Shaping a minibinder against bacterioferritin

Bacterioferritin is a bacterial iron-storage protein, and the one targeted here comes from the Burkholderiaceae.

Target sequence: MQSDPTVIDHLNAELKNELTAVHQYLLHARLYKHWGFEELGAHEYNESMDELTHADKLIERILMLDGEPNLQDLHPLNIGKQTIDALKNDLALEKVAQVQCKTSIAYCESVKDFVSRAILVELLDATEEHIDCLEIQIALIDKIGIANYQQSAVRKIA

The starting design is a minibinder of 64 residues: GTWSVLELFRIFLRLYRDDDDDDDDDELVEELIDIAQNSTDESLVLFAFMILIVIDFRRRRRRS

Predicted complex (target, then binder):
């Protein structure tokens, strides 16, 4: 399909953010489970898999436009040493993705690539839901303390 | 093996989407471990390692 190479650059920039999130959140999920916080681990795993599905939508759109998807370019993974650091590092990544996604939506609109714009709007909606969730969790830790927050995340020992 | 990153991504996605599949077979796990331990391509190593984590989550879910 005829494509604007700048649209491909924007889709690949968002793909970089999504794949970074896939890896970072999956490592956080594994760490939460290692620390005994099974509910946090399960939630974080699901967040990583959501980012995987977002990456797939971007890859398929890039290929449809006869572009080359770049799966090898990641931001540094910011792995938390404890629960609060993991949540804050995830929030920072989501905020970077939010800004990039808005920039890319504006560009796709300007060149009338409405299908790419629609994909990016869907991703922005998911990104803002994740930001809201993360901000609520960080605020909850401030309100009830980290020990109480983490206790609610454990499961019964089988 | 000579896996591409896109091929590993598609395996990754398939494992997530297909809860009832036996794709966790020992041959796939052995290949992924070989990539994770021996490949000089950082992206392949990272993706192989991530797929191994997903397989571990799938196996624990089946036991619970």
């Amino acid at each position: 399909m005829q494509s604007d190479p700048t649209v491909i650059d924007h889709l690949n920039a968002e793909l970089k953010n999504e794949l970074t999130a896939v890896h970072q959140y999956l490592l956080h999920a594994r760490l939460y489970k290692h620390w005994g916080f099974e509910e946090l681990g399960a939630h974080e795993y699901n967040e990583s898999m959501d980012e995987l599905t977002h990456a797939d939508k971007l890859i398929e759109r890039i290929l449809m436009l006869d572009g080359e998807p770049n799966l090898q370019d990641l931001h540094p993974l910011n792995i938390g040493k404890q629960t609060i650091d993991a949540l804050k590092n995830d929030l920072a990544l989501e905020k970077v993705a939010q800004v990039q996604c808005k920039t890319s939506i504006a560009y796709c609109e300007s060149v009338k690539d409405f299908v790419s714009r629609a994909i990016l709007v869907e991703l922005l909606d998911a990104t803002e839901e994740h930001i809201d969730c993360l901000e609520i969790q960080i605020a909850l830790i401030d309100k009830i303390g980290i020990a109480n927050y983490q206790q609610s995340a454990v499961r019964k020992i089988a | 093996g000579t896996w591409s990153v896109l091929e590993l991504f598609r395996i990754f996605l398939r494992l997530y989407r297909d809860d009832d599949d036996d794709d966790d077979d020992d041959e796939l796990v052995e290949e992924l471990i070989d990539i994770a331990q021996n490949s000089t391509d950082e992206s392949l190593v990272l993706f192989a390692f991530m797929i191994l984590i997903v397989i571990d989550f799938r196996r624990r879910r089946r036991r619970s």

The site on the target is mostly helical. One stretch runs from Leu19 through His23 and Leu26 to the positively charged Arg30 and Lys33, another includes Tyr45, Met49, Leu52 and Asp56, and loop residues Leu71, Gln72, Leu74 and Leu77 complete the surface. The binder meets it mainly with its first and third helices.

All structures and outcomes here are a structural model's predictions, plausible but unverified by experiment. Each trial makes one swap in the best design so far, the incumbent, and is compared with it.

What does F12L, in the binder's first helix, do to the starting design? It is predicted to improve binding. Phe12 lies against the target's Val22, Leu26, Met49 and Leu52, while the smaller leucine keeps only Leu52. Elsewhere, the binder's Phe49 reaches target Leu27, its Val54 reaches target Met49, and its Asp56 trades a salt bridge with Arg30 for one with Lys33. Removing the ring may let the third helix settle more comfortably. Leu12 is carried forward.

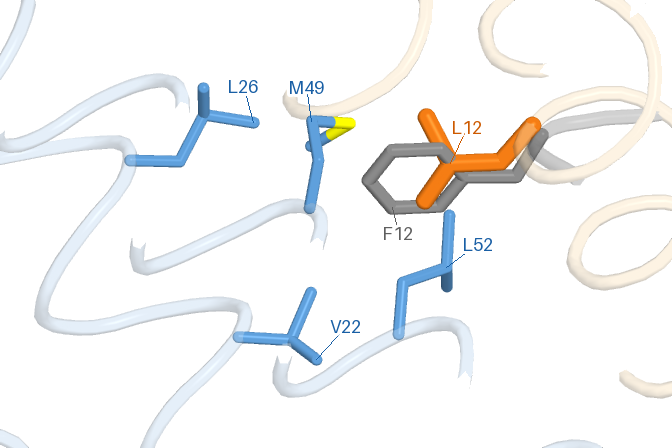
F12L beside the target's Val22, Leu26, Met49 and Leu52, with the old side chain gray, the new one orange and target residues blue. These views use one predicted model apiece and draw its polar contacts as dashes; a bond that most other predictions lack is treated as absent in the text.

How does D41F fare in the loop before the binder's third helix? Predicted binding is far weaker, and the model can no longer place the binder with confidence. Asp41 only grazes the target's Gln72, so its contacts do not explain a loss this large. Aspartate often stabilizes turns and the starts of helices, a job that a greasy ring may be unable to do. Asp41 stays.

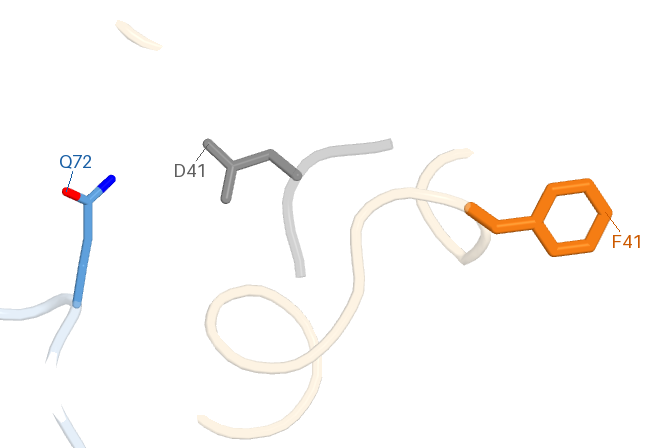
D41F, laid onto the earlier design's pose, near the target's Gln72.

What happens with V5G, near the start of the first helix? The variant ranks lower, and the incumbent keeps its valine. Val5 rests against the target's Leu71 and Gln72, whereas glycine hardly reaches Leu71. The binder's Asp41 gains a hydrogen bond to Gln72 and its Phe47 meets Leu71, but these evidently do not compensate. The likely costs are the lost nonpolar cover and glycine's tendency to loosen a helix.

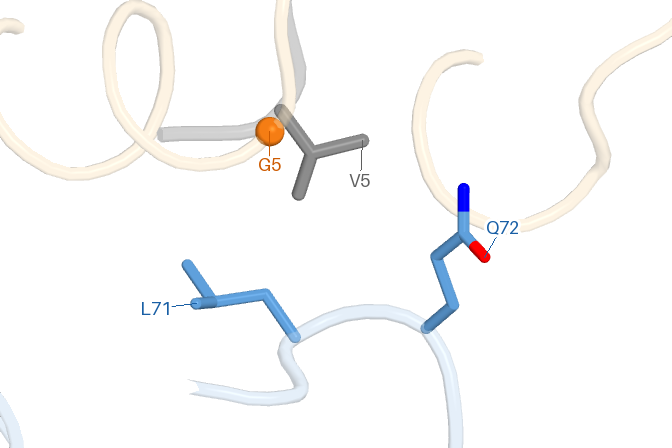
V5G next to the target's Leu71 and Gln72.

And M50S, in the middle of the third helix? This swap is predicted to improve binding. Met50 spreads across the target's His23, Leu26 and Leu27; serine replaces that packing with a hydrogen bond to His23. The binder's Leu46 now reaches target Leu77, its Phe47 reaches Leu19, and its Asp41 hydrogen-bonds to Gln72, while Phe49 loses Leu27 and Phe57 loses Arg30.

A short polar side chain plausibly satisfies the histidine while letting neighboring residues move in. The design with Leu12 and Ser50 becomes the incumbent.

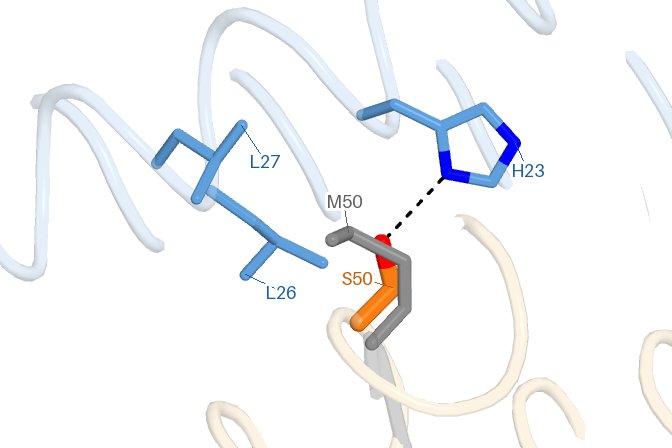
M50S with the target's His23, Leu26 and Leu27.

What comes of Y16Q, late in the first helix? Predicted binding is about the same. Tyr16 lies over the target's Met49 and Thr53. Glutamine touches Met49 and Leu52 and hydrogen-bonds to both Thr53 and the Met49 backbone. The new bonds may simply offset the lost aromatic surface, since polar groups must give up water to form them. Tyr16 is retained.

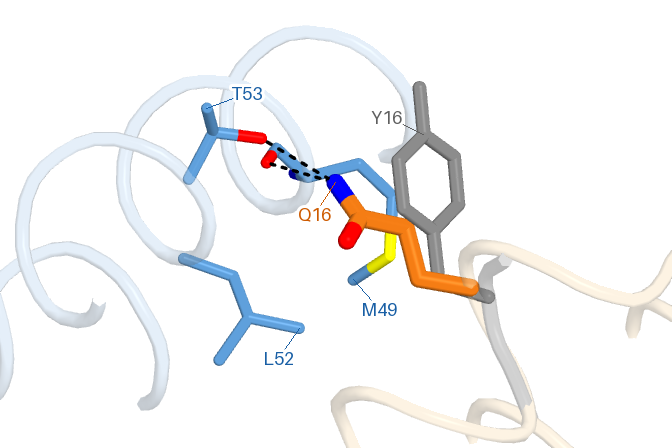
Y16Q alongside the target's Met49, Leu52 and Thr53.

How does the binder respond to S50E? The variant ranks far lower, so serine stays. Glutamate still hydrogen-bonds to the target's His23 and adds packing with His23 and Leu26, but the binder's Phe47 loses Leu19 and its Ile53 loses Leu27. The bond alone is clearly not enough. With methionine also ranking below serine, this spot seems to prefer a short side chain, and burying a charge beside leucines probably adds to the penalty.

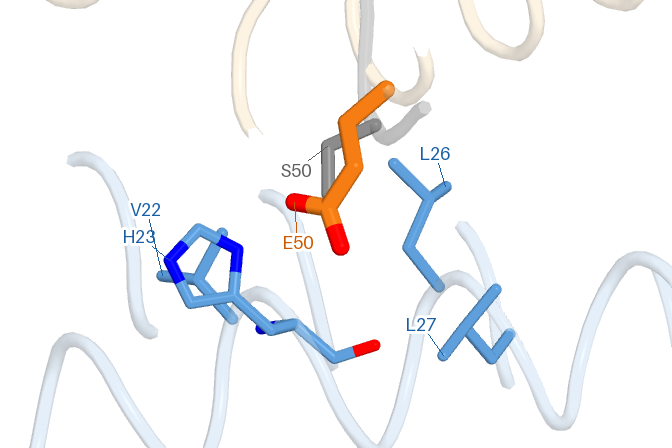
S50E among the target's Val22, His23, Leu26 and Leu27.

Does D56E, farther along the binder's third helix, make a difference? It leaves predicted binding essentially unchanged. In the incumbent, the binder's Asp56 forms salt bridges with both Arg30 and Lys33 of the target. Glutamate keeps them and lays its longer chain against Arg30. Those flexible, positive partners can probably adjust to either acid, and the aspartate remains.

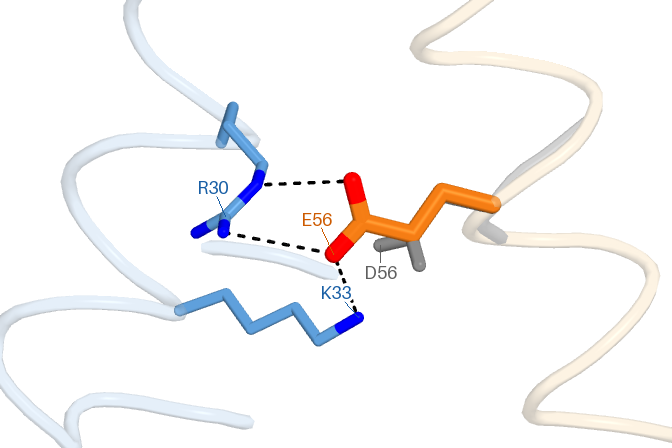
D56E facing the target's Arg30 and Lys33.

What about F57W, one position on? The variant ranks about level with the incumbent and is not adopted. Phe57 sits against the target's Ala29, Lys33 and Tyr45, and tryptophan extends that footprint to Gly41. Meanwhile the binder's Leu6 gains Leu71, but its Val54 loses Tyr45 and Met49. There appears to be room for the larger ring, though what it adds may be offset nearby.

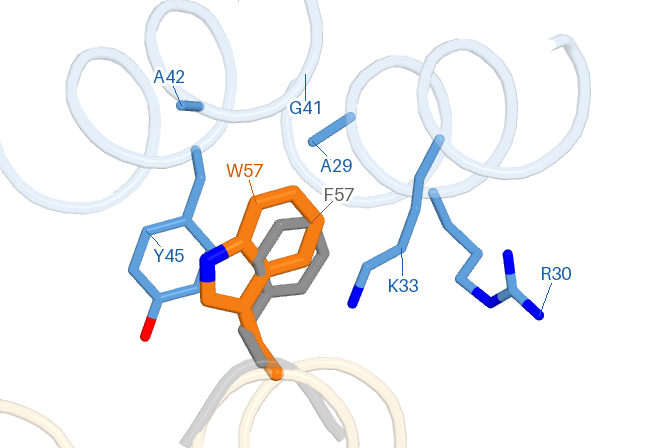
F57W with the target's Ala29, Arg30, Lys33, Gly41, Ala42 and Tyr45.

Back in the first helix, what does V5L do? Predicted binding holds steady. Leucine covers the target's Leu71 and Gln72 just as valine does, and the binder's Ser43 picks up hydrogen bonds to Gln72, including its backbone. Set beside the glycine result, this suggests that the position benefits from a nonpolar side chain but is relaxed about its exact shape. Val5 stays.

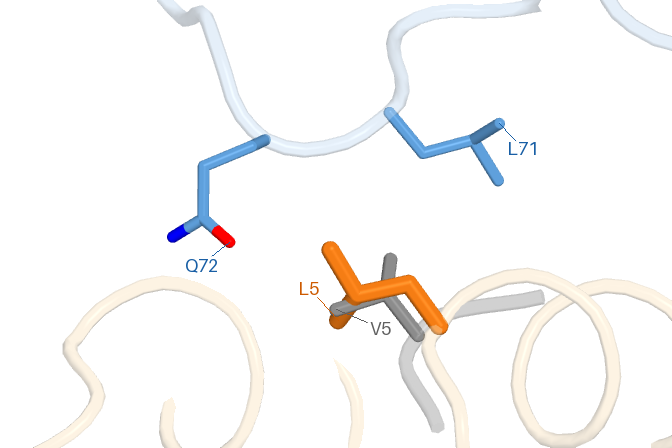
V5L against the target's Leu71 and Gln72.

What is the effect of L46F, early in the third helix? The ranking hardly moves. Leu46 touches the target's His23 and Leu77, and phenylalanine keeps both while reaching Leu74. Although a ring is a reasonable match for these leucines, the extra nonpolar contact brings no predicted benefit, so the incumbent stands.

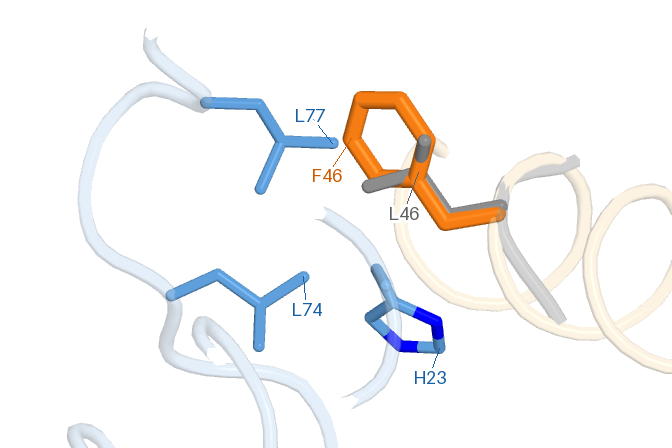
L46F near the target's His23, Leu74 and Leu77.

How about L13I, in the first helix? Predicted binding is much as before. Both side chains rest on the target's Leu52 and Asp56, and the rest of the interface keeps its contacts. Isoleucine has the same volume as leucine but branches closer to the backbone, a difference this surface seems not to notice. Leu13 is kept.

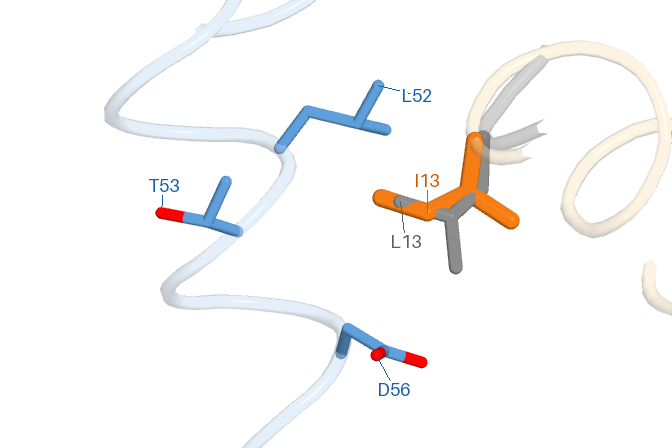
L13I beside the target's Leu52, Thr53 and Asp56.

What follows from R60L, near the binder's C-terminus? The variant ranks about the same as the incumbent. Arg60 touches the target's Lys33, bringing positive charges close together. Leucine keeps the contact without the repulsion, and the binder's Phe57 regains Arg30. The charge clash apparently costs little, perhaps because water screens it at the edge of the interface. Arg60 remains.

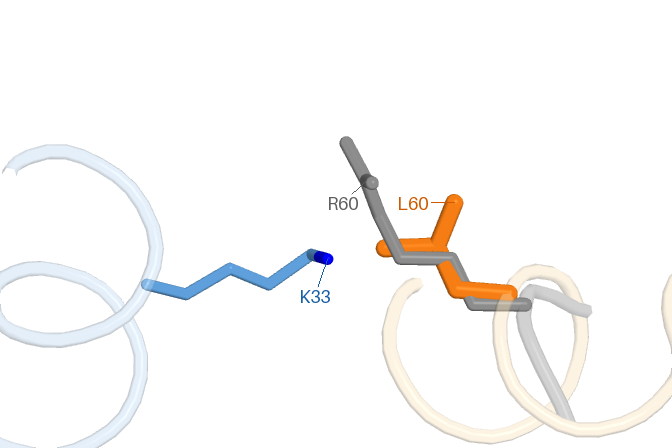
R60L next to the target's Lys33.

What does L46A do in the third helix? It makes no appreciable difference to predicted binding. Alanine holds on to the target's His23 but gives up Leu77. The binder's Ser43 gains a hydrogen bond to the Leu71 backbone, while its Val54 loses Met49. With alanine, leucine and phenylalanine all ranking alike, bulk here seems to contribute little. The incumbent keeps Leu46.

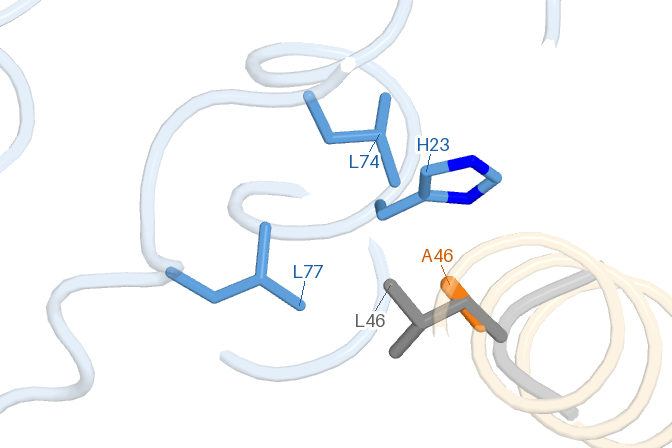
L46A with the target's His23, Leu74 and Leu77.

And F57A, later in the same helix? Predicted binding stays about level. Alanine retains the target's Tyr45 but loses Ala29 and Lys33. The binder also loses the Val5 contact with Gln72, the Val54 contact with Met49 and its Asp56 salt bridge to Lys33, while Leu6 and Ser43 gain contacts with target Leu71. The contacts do not readily explain the even result, but together with tryptophan it suggests that side-chain size matters little here. Phe57 stays.

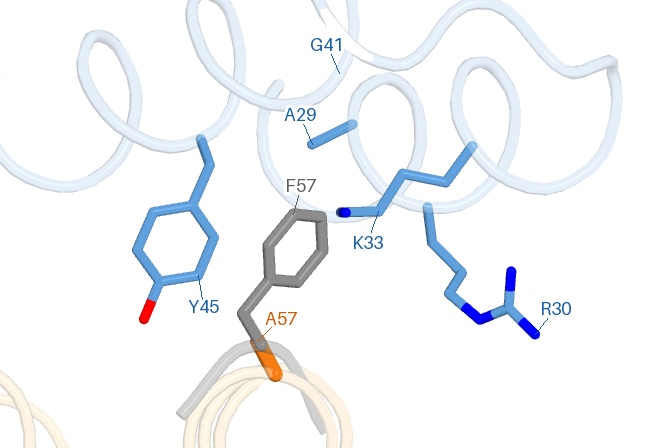
F57A amid the target's Ala29, Arg30, Lys33, Gly41 and Tyr45.

Does L6V, in the first helix, change anything? The variant neither rises nor falls appreciably in the ranking. Leucine and valine both merely brush the target's Leu71, and the only contact gained is a distant one, between the binder's Phe57 and target Gly41. A conservative swap at the fringe probably has little to act on, and Leu6 remains.

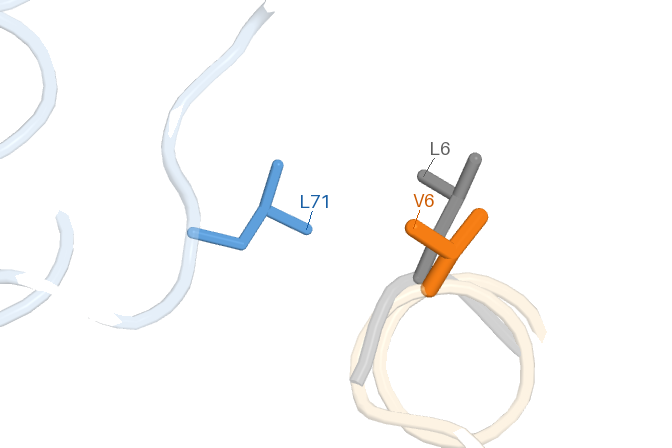
L6V near the target's Leu71.

What happens with F9E, a turn farther along that helix? The swap is predicted to impair binding severely, leaving no reliable placement for the binder. Phe9 nestles among the target's Leu19, Leu52, Ala55, Asp56, Ile59 and Leu71, a largely hydrophobic pocket. Glutamate would remove the ring and put a negative charge among those groups, close to the target's own acidic Asp56. Both effects probably contribute, and Phe9 is kept.

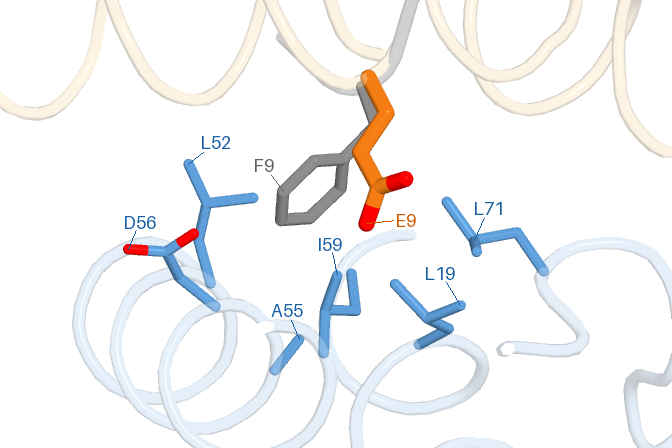
F9E, laid onto the earlier design's pose, with the target's Leu19, Leu52, Ala55, Asp56, Ile59 and Leu71.

The best design overall carries F12L and M50S. It ranks far higher than the starting design, and its interface is predicted with confidence.

Final sequence: GTWSVLELFRILLRLYRDDDDDDDDDELVEELIDIAQNSTDESLVLFAFSILIVIDFRRRRRRS

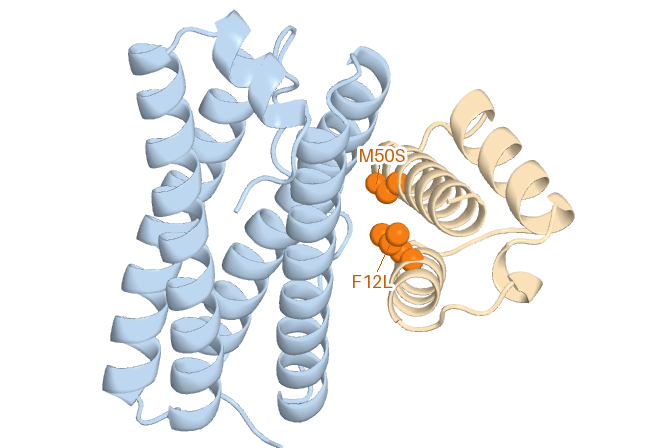
The whole final complex, with the target pale blue, the binder pale orange and the side chains that differ from the start as orange spheres.

So what does this target want? The predictions favor a hydrophobic anchor, binder Phe9, in the pocket formed by the target's Leu19, Leu52, Ile59 and Leu71, supported by valine or leucine at binder position 5. Near the target's Leu26 they favor less bulk: leucine over phenylalanine at binder position 12, and at position 50 a small serine that hydrogen-bonds to target His23. Aspartate is preferred to phenylalanine at binder loop position 41, and either acid at binder position 56 pairs with the target's Arg30 and Lys33.

The binder's Phe47, Ile53 and Val54 add nonpolar contact, and its Arg17 forms a salt bridge with target Asp56, though their importance is untested. Binder positions 6, 13, 16, 46, 57 and 60 tolerate the alternatives tried, without predicted gain. The predictions argue against glycine at 5, a greasy ring at 41, and glutamate at 9 or 50, where its charge would sit among the target's leucines.